Q: The target is the Salmonella type III secretion chaperone LcrH/SycD: MKKDPTLQQAHDTMRFFRRGGSLRMLLDDDVTQPLNTLYRYAMQLMEVKEFAGAARLFQLLTIYDAWSFDYWFRLGECCQAQKHWGEAIYAYGRAAQIKIDAPQAPWAAAECYLACG

The starting antibody Fv is: VH: QVHLEESGGGLVKPGGSLRLSCVASGFTFSDSFMSWIRQAPGKGLEWLSYIVDDVVISSNADSMKGRFTISRDNARSSLYLQVHSLRVEDTAVYYCARLALLLPEGTLLFDHWGQGTLVTVSS VL: QSALTQPPSASGTPGQRVTISCSGSSSNIGSNPVHWYQQLPGTAPKLLIYSNNNRPSGVPDRFSGSRSGTSASLAISGLRSEDEADYYCAALVRRSLRIVFGTGTKVTVL

Co-folded model of the target and the binder:
């Protein structure tokens, strides 16, 4: 059975950008546009299952905005995929504190807790 | 026994280029945030840039102006700083440092430093 | 961007208490923890105090730190001759993800 060539090409494209392209953030008073690019890059790393790299980038994003549900939730997903249960539970916990009426983060934290026993 | 060792410093003429290297050992280099900091003789510390995977965050200081490029090679556990269009005011000791992220506070600090490599730009 | 402001020097006799200020703004010290680095003569800096008031293993308890508003302070109680060094504060600028150092303070033991 051949591997899916679309998935392989996506992975190869992301690896090419990682090798040749450091994302440079030109620091000024407002970095919102570069951070949106960083978020999209981290999501692309998740899509190709580069969870360790994605996690590091989401950690950087949580420093920028510690009150972003998305940054904490995506960090949790990356940690969970790596079976880093404690880190995943912590990140999902932070996300749940931001959106207390949304069940996604508490549910994901509970899954991690049960998985680590 | 984290160890960082810079090299590649030396004497260079204004307008020249130099590539600084930092070899790391004693930790999982690919998991780490890495940074360059410099210190001109008799002056204070100046943060230049850090790198997280392929993402680079750099100072906007006029002294930088895109003349410094940070990169890493995880297979060689090495951090690099390419310095172009050197000026006399770039004369400094250049330090490699490991950057640690602390939660829940969401802060960054330099938990280990190399010994530094001296770059002298002589007119 | 802008360096954090520290006095250029501070001095004391052995046994005295010396304090070093670090002044910033709401975008750095006002919203982020402060770290302190010690640079002994002829050596690389090393982490001395992190997250305002925590000591890494191996740092004597005569070193302490605090943060209030947009300022931070490092105190050296019971000053000793080996404390003669340069001291730098540092903080993250959260909205830009940049790191800024203080201007540095040379502590002299008289």
């Amino acid at each position: 059975m051949k591997k899916d060539p679309t998935l392989q090409q996506a992975h190869d494209t992301m690896r090419f950008f990682r090798r040749g392209g450091s994302l440079r953030m030109l620091l000024d008073d407002d970095v919102t546009q570069p951070l949106n690019t960083l978020y999209r890059y981290a999501m692309q790393l998740m899509e190709v299952k580069e969870f360790a790299g994605a996690a590091r980038l989401f950690q950087l994003l949580t420093i920028y905005d510690a009150w972003s549900f998305d940054y904490w939730f995506r960090l949790g997903e990356c940690c969970q995929a790596q079976k880093h249960w404690g880190e995943a539970i912590y990140a999902y916990g932070r996300a749940a504190q931001i959106k207390i009426d949304a069940p996604q983060a508490p549910w994901a934290a509970a899954e991690c807790y049960l998985a680590c026993g | 026994q984290v160890h960082l060792e810079e090299s590649g410093g030396g004497l260079v003429k204004p307008g020249g280029s130099l590539r600084l290297s930092c070899v790391a050992s004693g930790f999982t280099f690919s998991d780490s945030f890495m940074s360059w900091i410099r210190q001109a003789p008799g002056k204070g510390l100046e943060w230049l840039s850090y790198i997280v995977d392929d993402v680079v965050i750099s100072s906007n200081a006029d002294s930088m102006k895109g003349r410094f490029t940070i990169s890493r090679d995880n297979a060689r556990s090495s951090l690099y700083l390419q310095v172009h269009s050197l000026r006399v005011e770039d004369t400094a000791v250049y330090y490699c440092a490991r950057l640690a992220l602390l939660l829940p506070e969401g802060t960054l600090l330099f938990d280990h430093w190399g010994q530094g490599t001296l770059v002298t730009v002589s007119s | 961007q802008s360096a954090l402001t520290q006095p250029p020097s501070a001095s004391g006799t052995p046994g005295q208490r010396v304090t070093i200020s670090c002044s910033g703004s709401s975008s750095n010290i006002g919203s982020n923890p402060v770290h302190w680095y010690q640079q002994l003569p002829g050596t690389a800096p090393k982490l001395l105090i992190y997250s305002n008031n925590n000591r890494p293993s191996g740092v004597p308890d005569r070193f302490s730190g605090s943060r209030s508003g947009t300022s931070a302070s490092l105190a050296i109680s019971g000053l000793r001759s080996e404390d003669e060094a340069d001291y730098y504060c540092a903080a993250l600028v959260r909205r830009s993800l940049r790191i800024v150092f203080g201007t540095g303070t040379k502590v002299t033991v008289l």

How does it sit?

A: Structures and binding effects here are all predictions and may be mistaken. Numbering is sequential along each chain; residues marked VH or VL are the binder's, the rest the target's.

CDR-H2 pairs backbones with the target loop at Leu23 and Met25, placing VH Val55 among Leu23, Leu38, Tyr41 and Leu57. VH Asp31 forms a salt bridge to Arg56, while CDR-H3 and CDR-L3 cover the helical stretch from Gln59 to Tyr64.

Q: VH Asp53 also forms a salt bridge to Arg56, and VH Leu101 touches Gln59 and Ile63. Would you expect asparagine in place of Asp53, with methionine in place of Leu101, to destabilise the complex?

A: No, it is likely stabilised greatly, and this becomes the working design. VH Asn53 hydrogen-bonds to Arg56 and the Gly53 backbone, while VH Met101 adds Leu60. Flexible methionine may fit this greasy helix face better, though neither substitution is isolated.

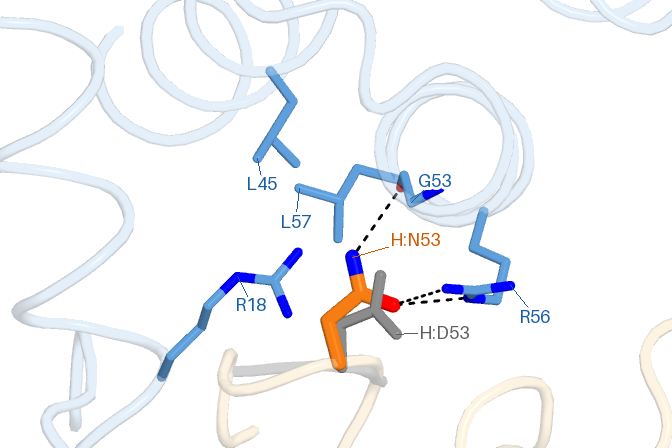
Asparagine in place of VH Asp53 near Gly53 and Arg56, with the old side chain gray, the new orange and target residues blue. Each close-up shows one of several predicted models, with close polar atoms joined by dashes; the discussion ignores those that don't recur across predictions.

Q: VH Phe33 rests on Arg56, and VL Leu97 on Leu27, Leu60, Ile63 and Tyr64. Assess tyrosine in place of Phe33 with isoleucine in place of Leu97.

A: Likely to lose affinity, so both are dropped. VH Tyr33 adds a hydrogen bond to Gln59, and VL Ile97 loses Leu27. Burying a hydroxyl or branching nearer the backbone may carry a cost.

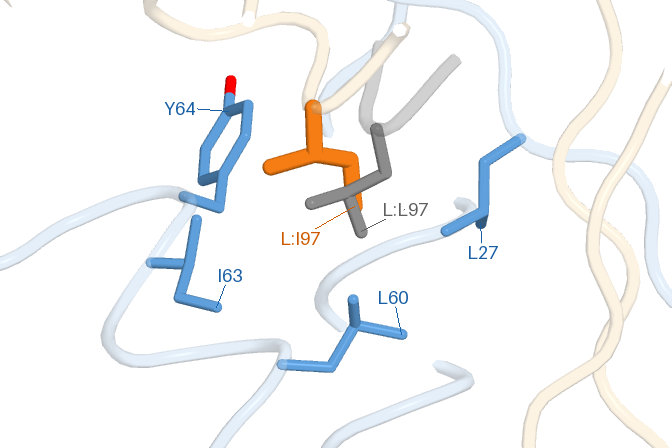
Isoleucine in place of VL Leu97, with Leu27, Leu60, Ile63 and Tyr64.

Q: VH Pro104 lies against Tyr90, and VL Ser96 grazes Leu27 and Tyr64. True or false: lysine in place of Pro104, with threonine in place of Ser96, would cost binding.

A: False; predicted binding improves, and both join the working design. VH Lys104 keeps Tyr90, and VL Thr96 brushes Leu27 and Asp28. VH Phe33 gains Leu60, VH Leu103 gains Leu75, and VL Arg94 bonds to the Tyr64 backbone, so the benefit may be indirect.

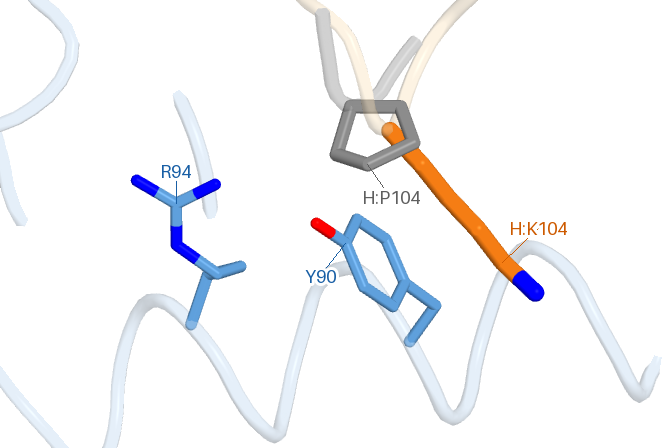
Lysine in place of VH Pro104, with the target's Tyr90 and Arg94.

Q: VH Leu108 covers Ile63, while VL Arg94 touches Ile63 and hydrogen-bonds to Tyr64. Would alanine in place of Leu108, with tryptophan in place of Arg94, destabilise the complex?

A: Yes, likely severely, and neither is kept. VH Ala108 has no lasting contact, VL Trp94 lies on Tyr64 and Asp65 without the hydrogen bond, and the binder shifts. Uncovering hydrophobic Ile63 probably contributes.

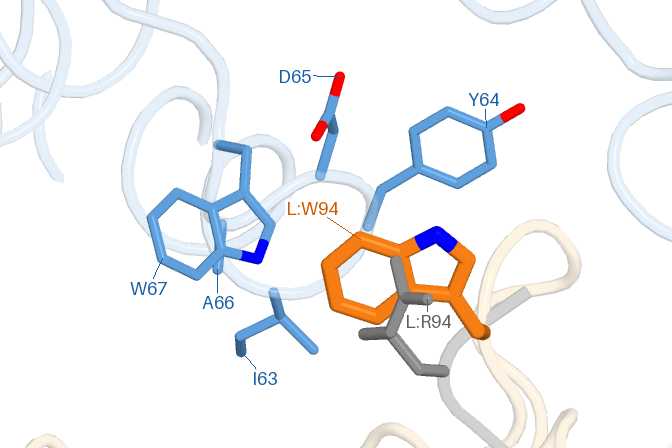
Tryptophan in place of VL Arg94, near Ile63, Tyr64 and Asp65.

Q: VH Val56 skims Leu23, Arg24 and Met25, and VL Leu92 touches Ile63. Assess phenylalanine in place of Val56 with glutamine in place of Leu92.

A: Likely to lose affinity; the working design stands. VH Phe56 rests on Arg24, but VL Gln92 hardly reaches Ile63, and VL Arg94 loses Tyr64. A polar amide is plausibly a poor partner for Ile63.

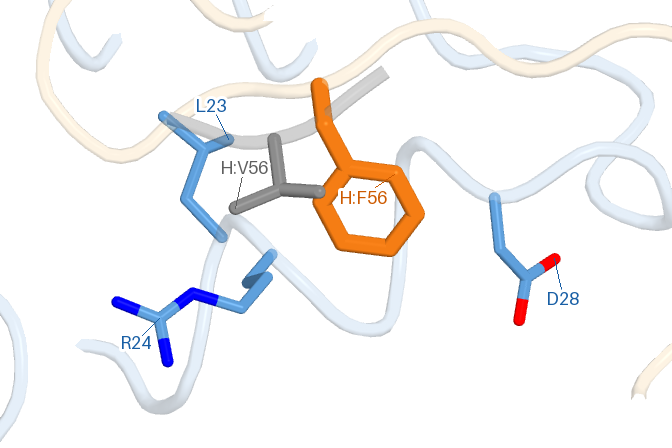
Phenylalanine in place of VH Val56, near Leu23 and Arg24.

Q: VH Val55 now nestles against Leu38, Tyr41 and Leu57, and VL Leu97 against Ile63 and Tyr64. True or false: isoleucine in place of each would cost binding.

A: True, predicted binding falls, and both are dropped. VH Ile55 gains Phe17 and Leu23 but loses Leu57, perhaps sitting less deeply. VL Ile97 adds Leu60 and, this time, Leu27, so missing Leu27 cannot explain both of its setbacks.

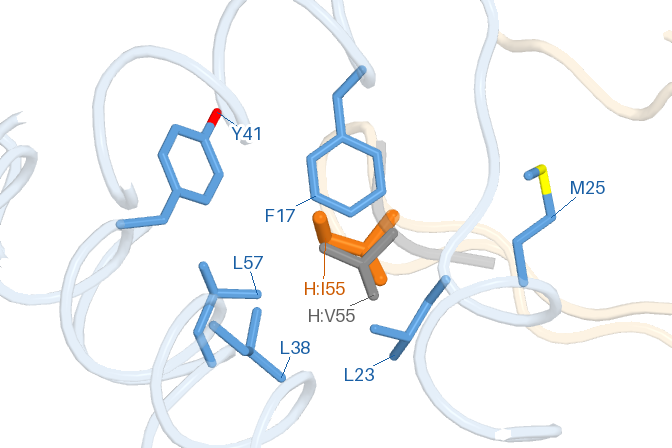
Isoleucine in place of VH Val55, among Phe17, Leu23, Leu38, Tyr41 and Leu57.

Q: VH Ile57 touches Leu27, and VH Ser58 grazes Met25 and Leu26. Would leucine in place of Ile57, with isoleucine in place of Ser58, destabilise the complex?

A: Yes, it likely would, so neither stays. The binder shifts, VH Leu57 meets Gly20 instead, and VH Ile58 finds no steady partner. The new shapes may disturb how CDR-H2 lies along the target loop.

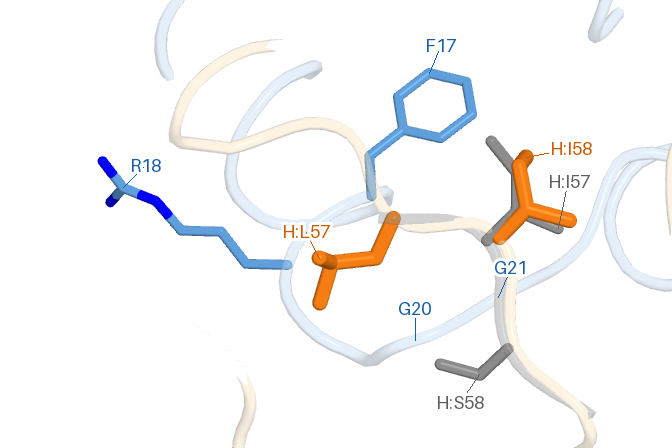
Leucine in place of VH Ile57 and isoleucine in place of VH Ser58 near Gly20, with the old binder laid onto the new pose.

Q: VH Val55 contacts Leu38, Tyr41 and Leu57, while VH Thr107 just brushes Ile63. Assess leucine in place of each.

A: Likely to lose much affinity, and both are discarded. No reliable binding arrangement emerges, so contacts cannot explain it. Leucine might be too long for the pocket around VH Val55.

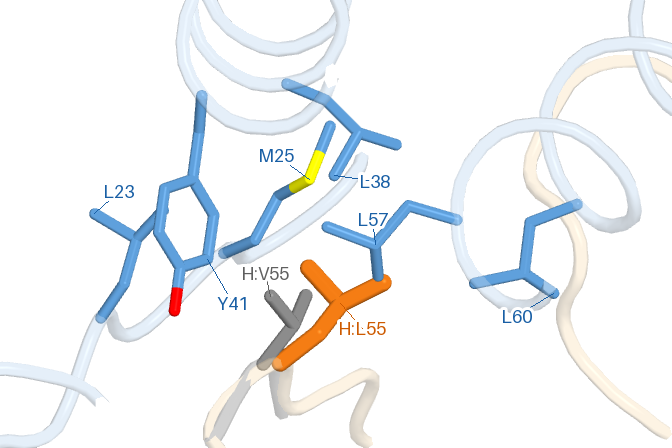
Leucine in place of VH Val55 near Leu38, Tyr41 and Leu57, laid onto the earlier design's pose.

Q: Besides VH Val55 in that pocket, VL Arg98 holds Leu27 and forms a salt bridge to Asp28. True or false: tyrosine in place of Val55, with asparagine in place of Arg98, would cost binding.

A: True, the predicted loss is large, and neither is kept. The binder moves, VH Tyr55 touches only Phe17 and Leu38, and VL Asn98 loses hold of the target. An oversized ring and the missing charge could both matter.

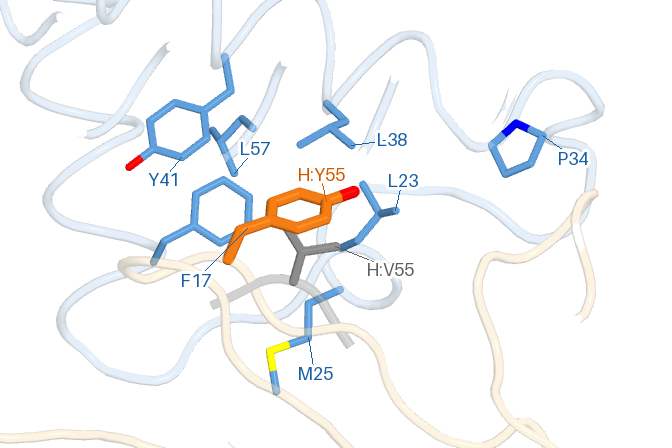
Tyrosine in place of VH Val55, near Phe17, Leu38 and Tyr41.

Q: With VH Val55 in its pocket and VH Lys104 on Tyr90, would isoleucine in place of Val55, with glycine in place of Lys104, destabilise the complex?

A: Yes, it is likely destabilised; the working design stands. VH Ile55 gains Leu23 and Met25 but again loses Leu57, and VH Gly104 only skims Tyr90 and the target's Arg94. The pocket seems to prefer valine, although that position never changes alone.

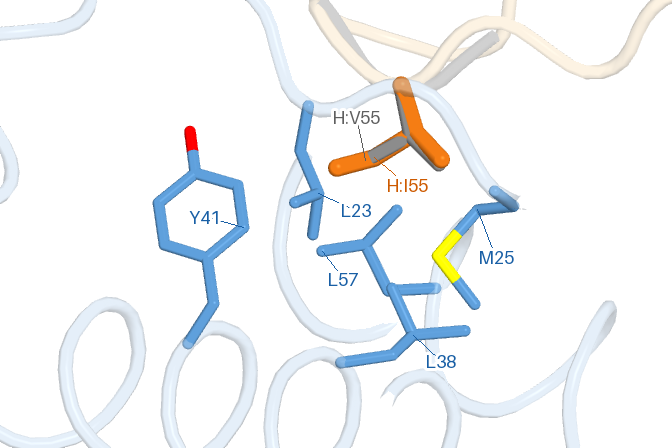
Isoleucine in place of VH Val55, among Leu23, Met25, Leu38, Tyr41 and Leu57.

Q: VH Ile57 still touches Leu27, with VH Ser58 near Met25 and Leu26. Assess whether valine in place of Ile57, with glycine in place of Ser58, gains or loses affinity.

A: Likely neither; affinity probably holds, and the working design is unchanged. VH Val57 keeps Leu27, while VH Gly58 makes no steady contact. Valine branches like isoleucine, which may suffice, and the serine appears dispensable.

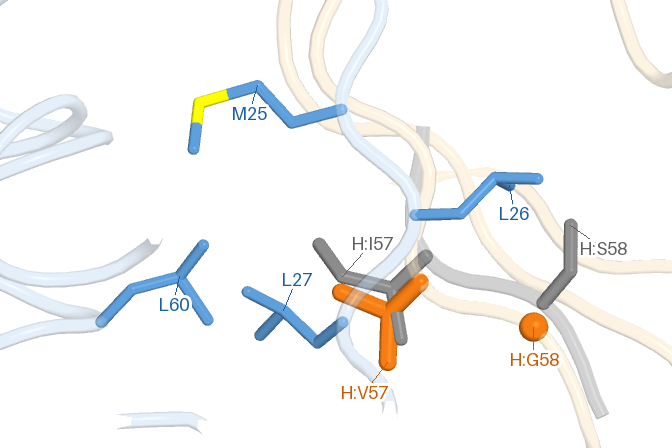
Valine in place of VH Ile57 and glycine in place of VH Ser58, beside Met25, Leu26 and Leu27.

Q: VH Phe33 touches Arg56 and Leu60, and VL Arg94 holds Ile63 and Tyr64. True or false: methionine in place of Phe33, with glutamate in place of Arg94, would cost binding.

A: True, predicted binding drops sharply, and both are discarded. With no dependable pose, there are no contacts to interpret. Glutamate cannot donate arginine's hydrogen bond to the target backbone, which may contribute.

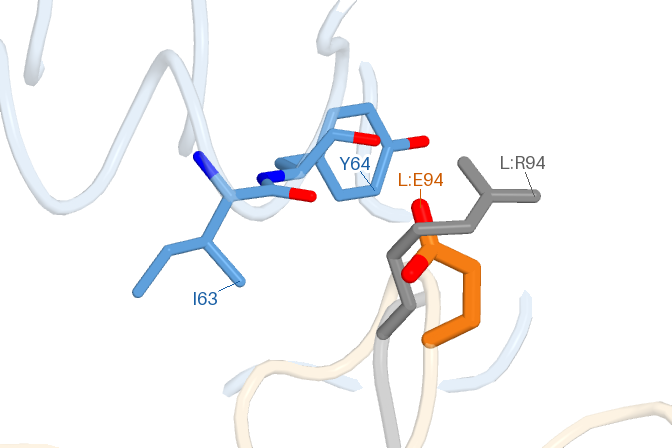
Glutamate in place of VL Arg94 near Ile63 and Tyr64, laid onto the earlier design's pose.

Q: VH Phe33 still touches Arg56 and Leu60, while VH Gly106 scarcely meets Ile63. Would isoleucine in place of Phe33, with threonine in place of Gly106, destabilise the complex?

A: No, it is likely stabilised, and both enter the working design. VH Ile33 has no lasting contact, but VH Thr106 lies against Ile63 and Trp72, and VH Met101 gains Arg56. Threonine plausibly fills space that glycine leaves empty, though credit cannot be divided.

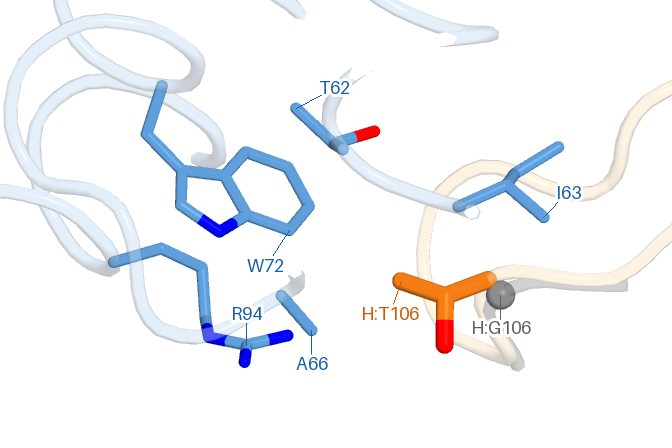
Threonine in place of VH Gly106, near Ile63 and Trp72.

Q: VH Asn53 bonds to Gly53 and Arg56 and touches Leu57, while VL Thr96 brushes Leu27 and Asp28. Assess aspartate in place of Asn53 with serine in place of Thr96.

A: Affinity probably holds, and the working design stays. VH Asp53 regains its salt bridge to Arg56, and VL Ser96 remains marginal. These reversions hint that the earlier gains owe more to VH Met101 and Lys104.

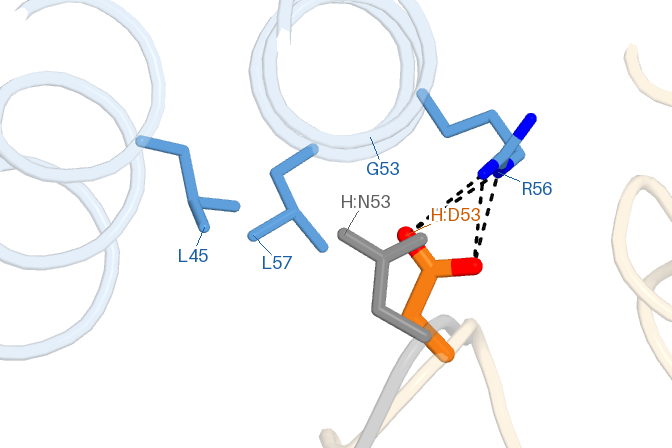
Aspartate in place of VH Asn53, near Gly53, Arg56 and Leu57.

Q: Beside the marginal VL Thr96, VL Leu97 covers Leu27, Leu60, Ile63 and Tyr64. True or false: glutamate in place of Thr96, with lysine in place of Leu97, would cost binding.

A: True, the predicted loss is severe, and neither is kept. No trustworthy pose is found. Lysine would put charge into a hydrophobic patch, and Asp28 might repel the glutamate.

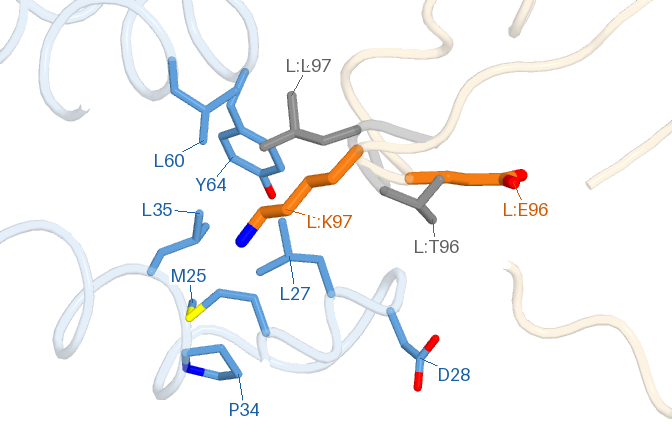
Glutamate in place of VL Thr96 and lysine in place of VL Leu97 near Leu27, Asp28 and Tyr64, laid onto the earlier design's pose.

Q: Which design is best overall?

A: The one with VH Ile33, Asn53, Met101, Lys104 and Thr106, plus VL Thr96. It has a confidently modelled interface and is predicted to bind far better than the start: VH: QVHLEESGGGLVKPGGSLRLSCVASGFTFSDSIMSWIRQAPGKGLEWLSYIVNDVVISSNADSMKGRFTISRDNARSSLYLQVHSLRVEDTAVYYCARLAMLLKETTLLFDHWGQGTLVTVSS VL: QSALTQPPSASGTPGQRVTISCSGSSSNIGSNPVHWYQQLPGTAPKLLIYSNNNRPSGVPDRFSGSRSGTSASLAISGLRSEDEADYYCAALVRRTLRIVFGTGTKVTVL

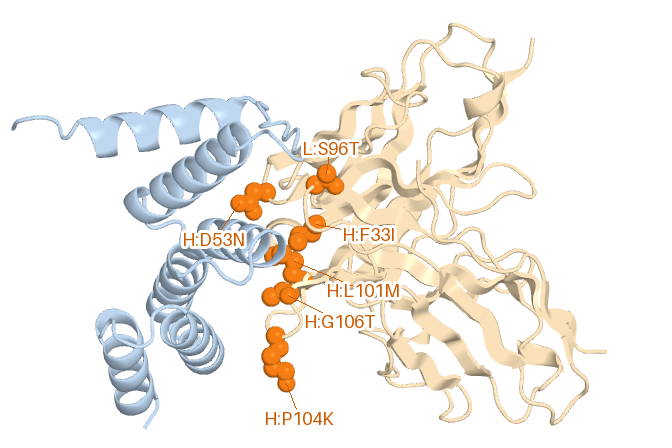
The final complex, with the target pale blue, the binder pale orange and side chains that differ from the start as orange spheres.

Q: What does this target want from a binder?

A: Since substitutions come in pairs, individual preferences are inferred. The predictions favor CDR-H2 backbone pairing with Leu23 and Met25, with compact valine at VH 55 beside Leu38, Tyr41 and Leu57. Arg56 suits aspartate at VH 31 and either asparagine or aspartate at VH 53.

The surface around Leu60, Ile63 and Trp72 favors nonpolar cover from VH Met101, Leu103 and Leu108, the methyl-bearing VH Thr106, and VL Leu92 and Leu97. VH Lys104 lies on Tyr90, while VL Arg94 and Arg98 supply a backbone hydrogen bond near Ile63 and a salt bridge to Asp28.

The predictions argue against enlarging VH Val55, replacing either of those arginines, or trading the leucines around Ile63 for small, polar or charged side chains.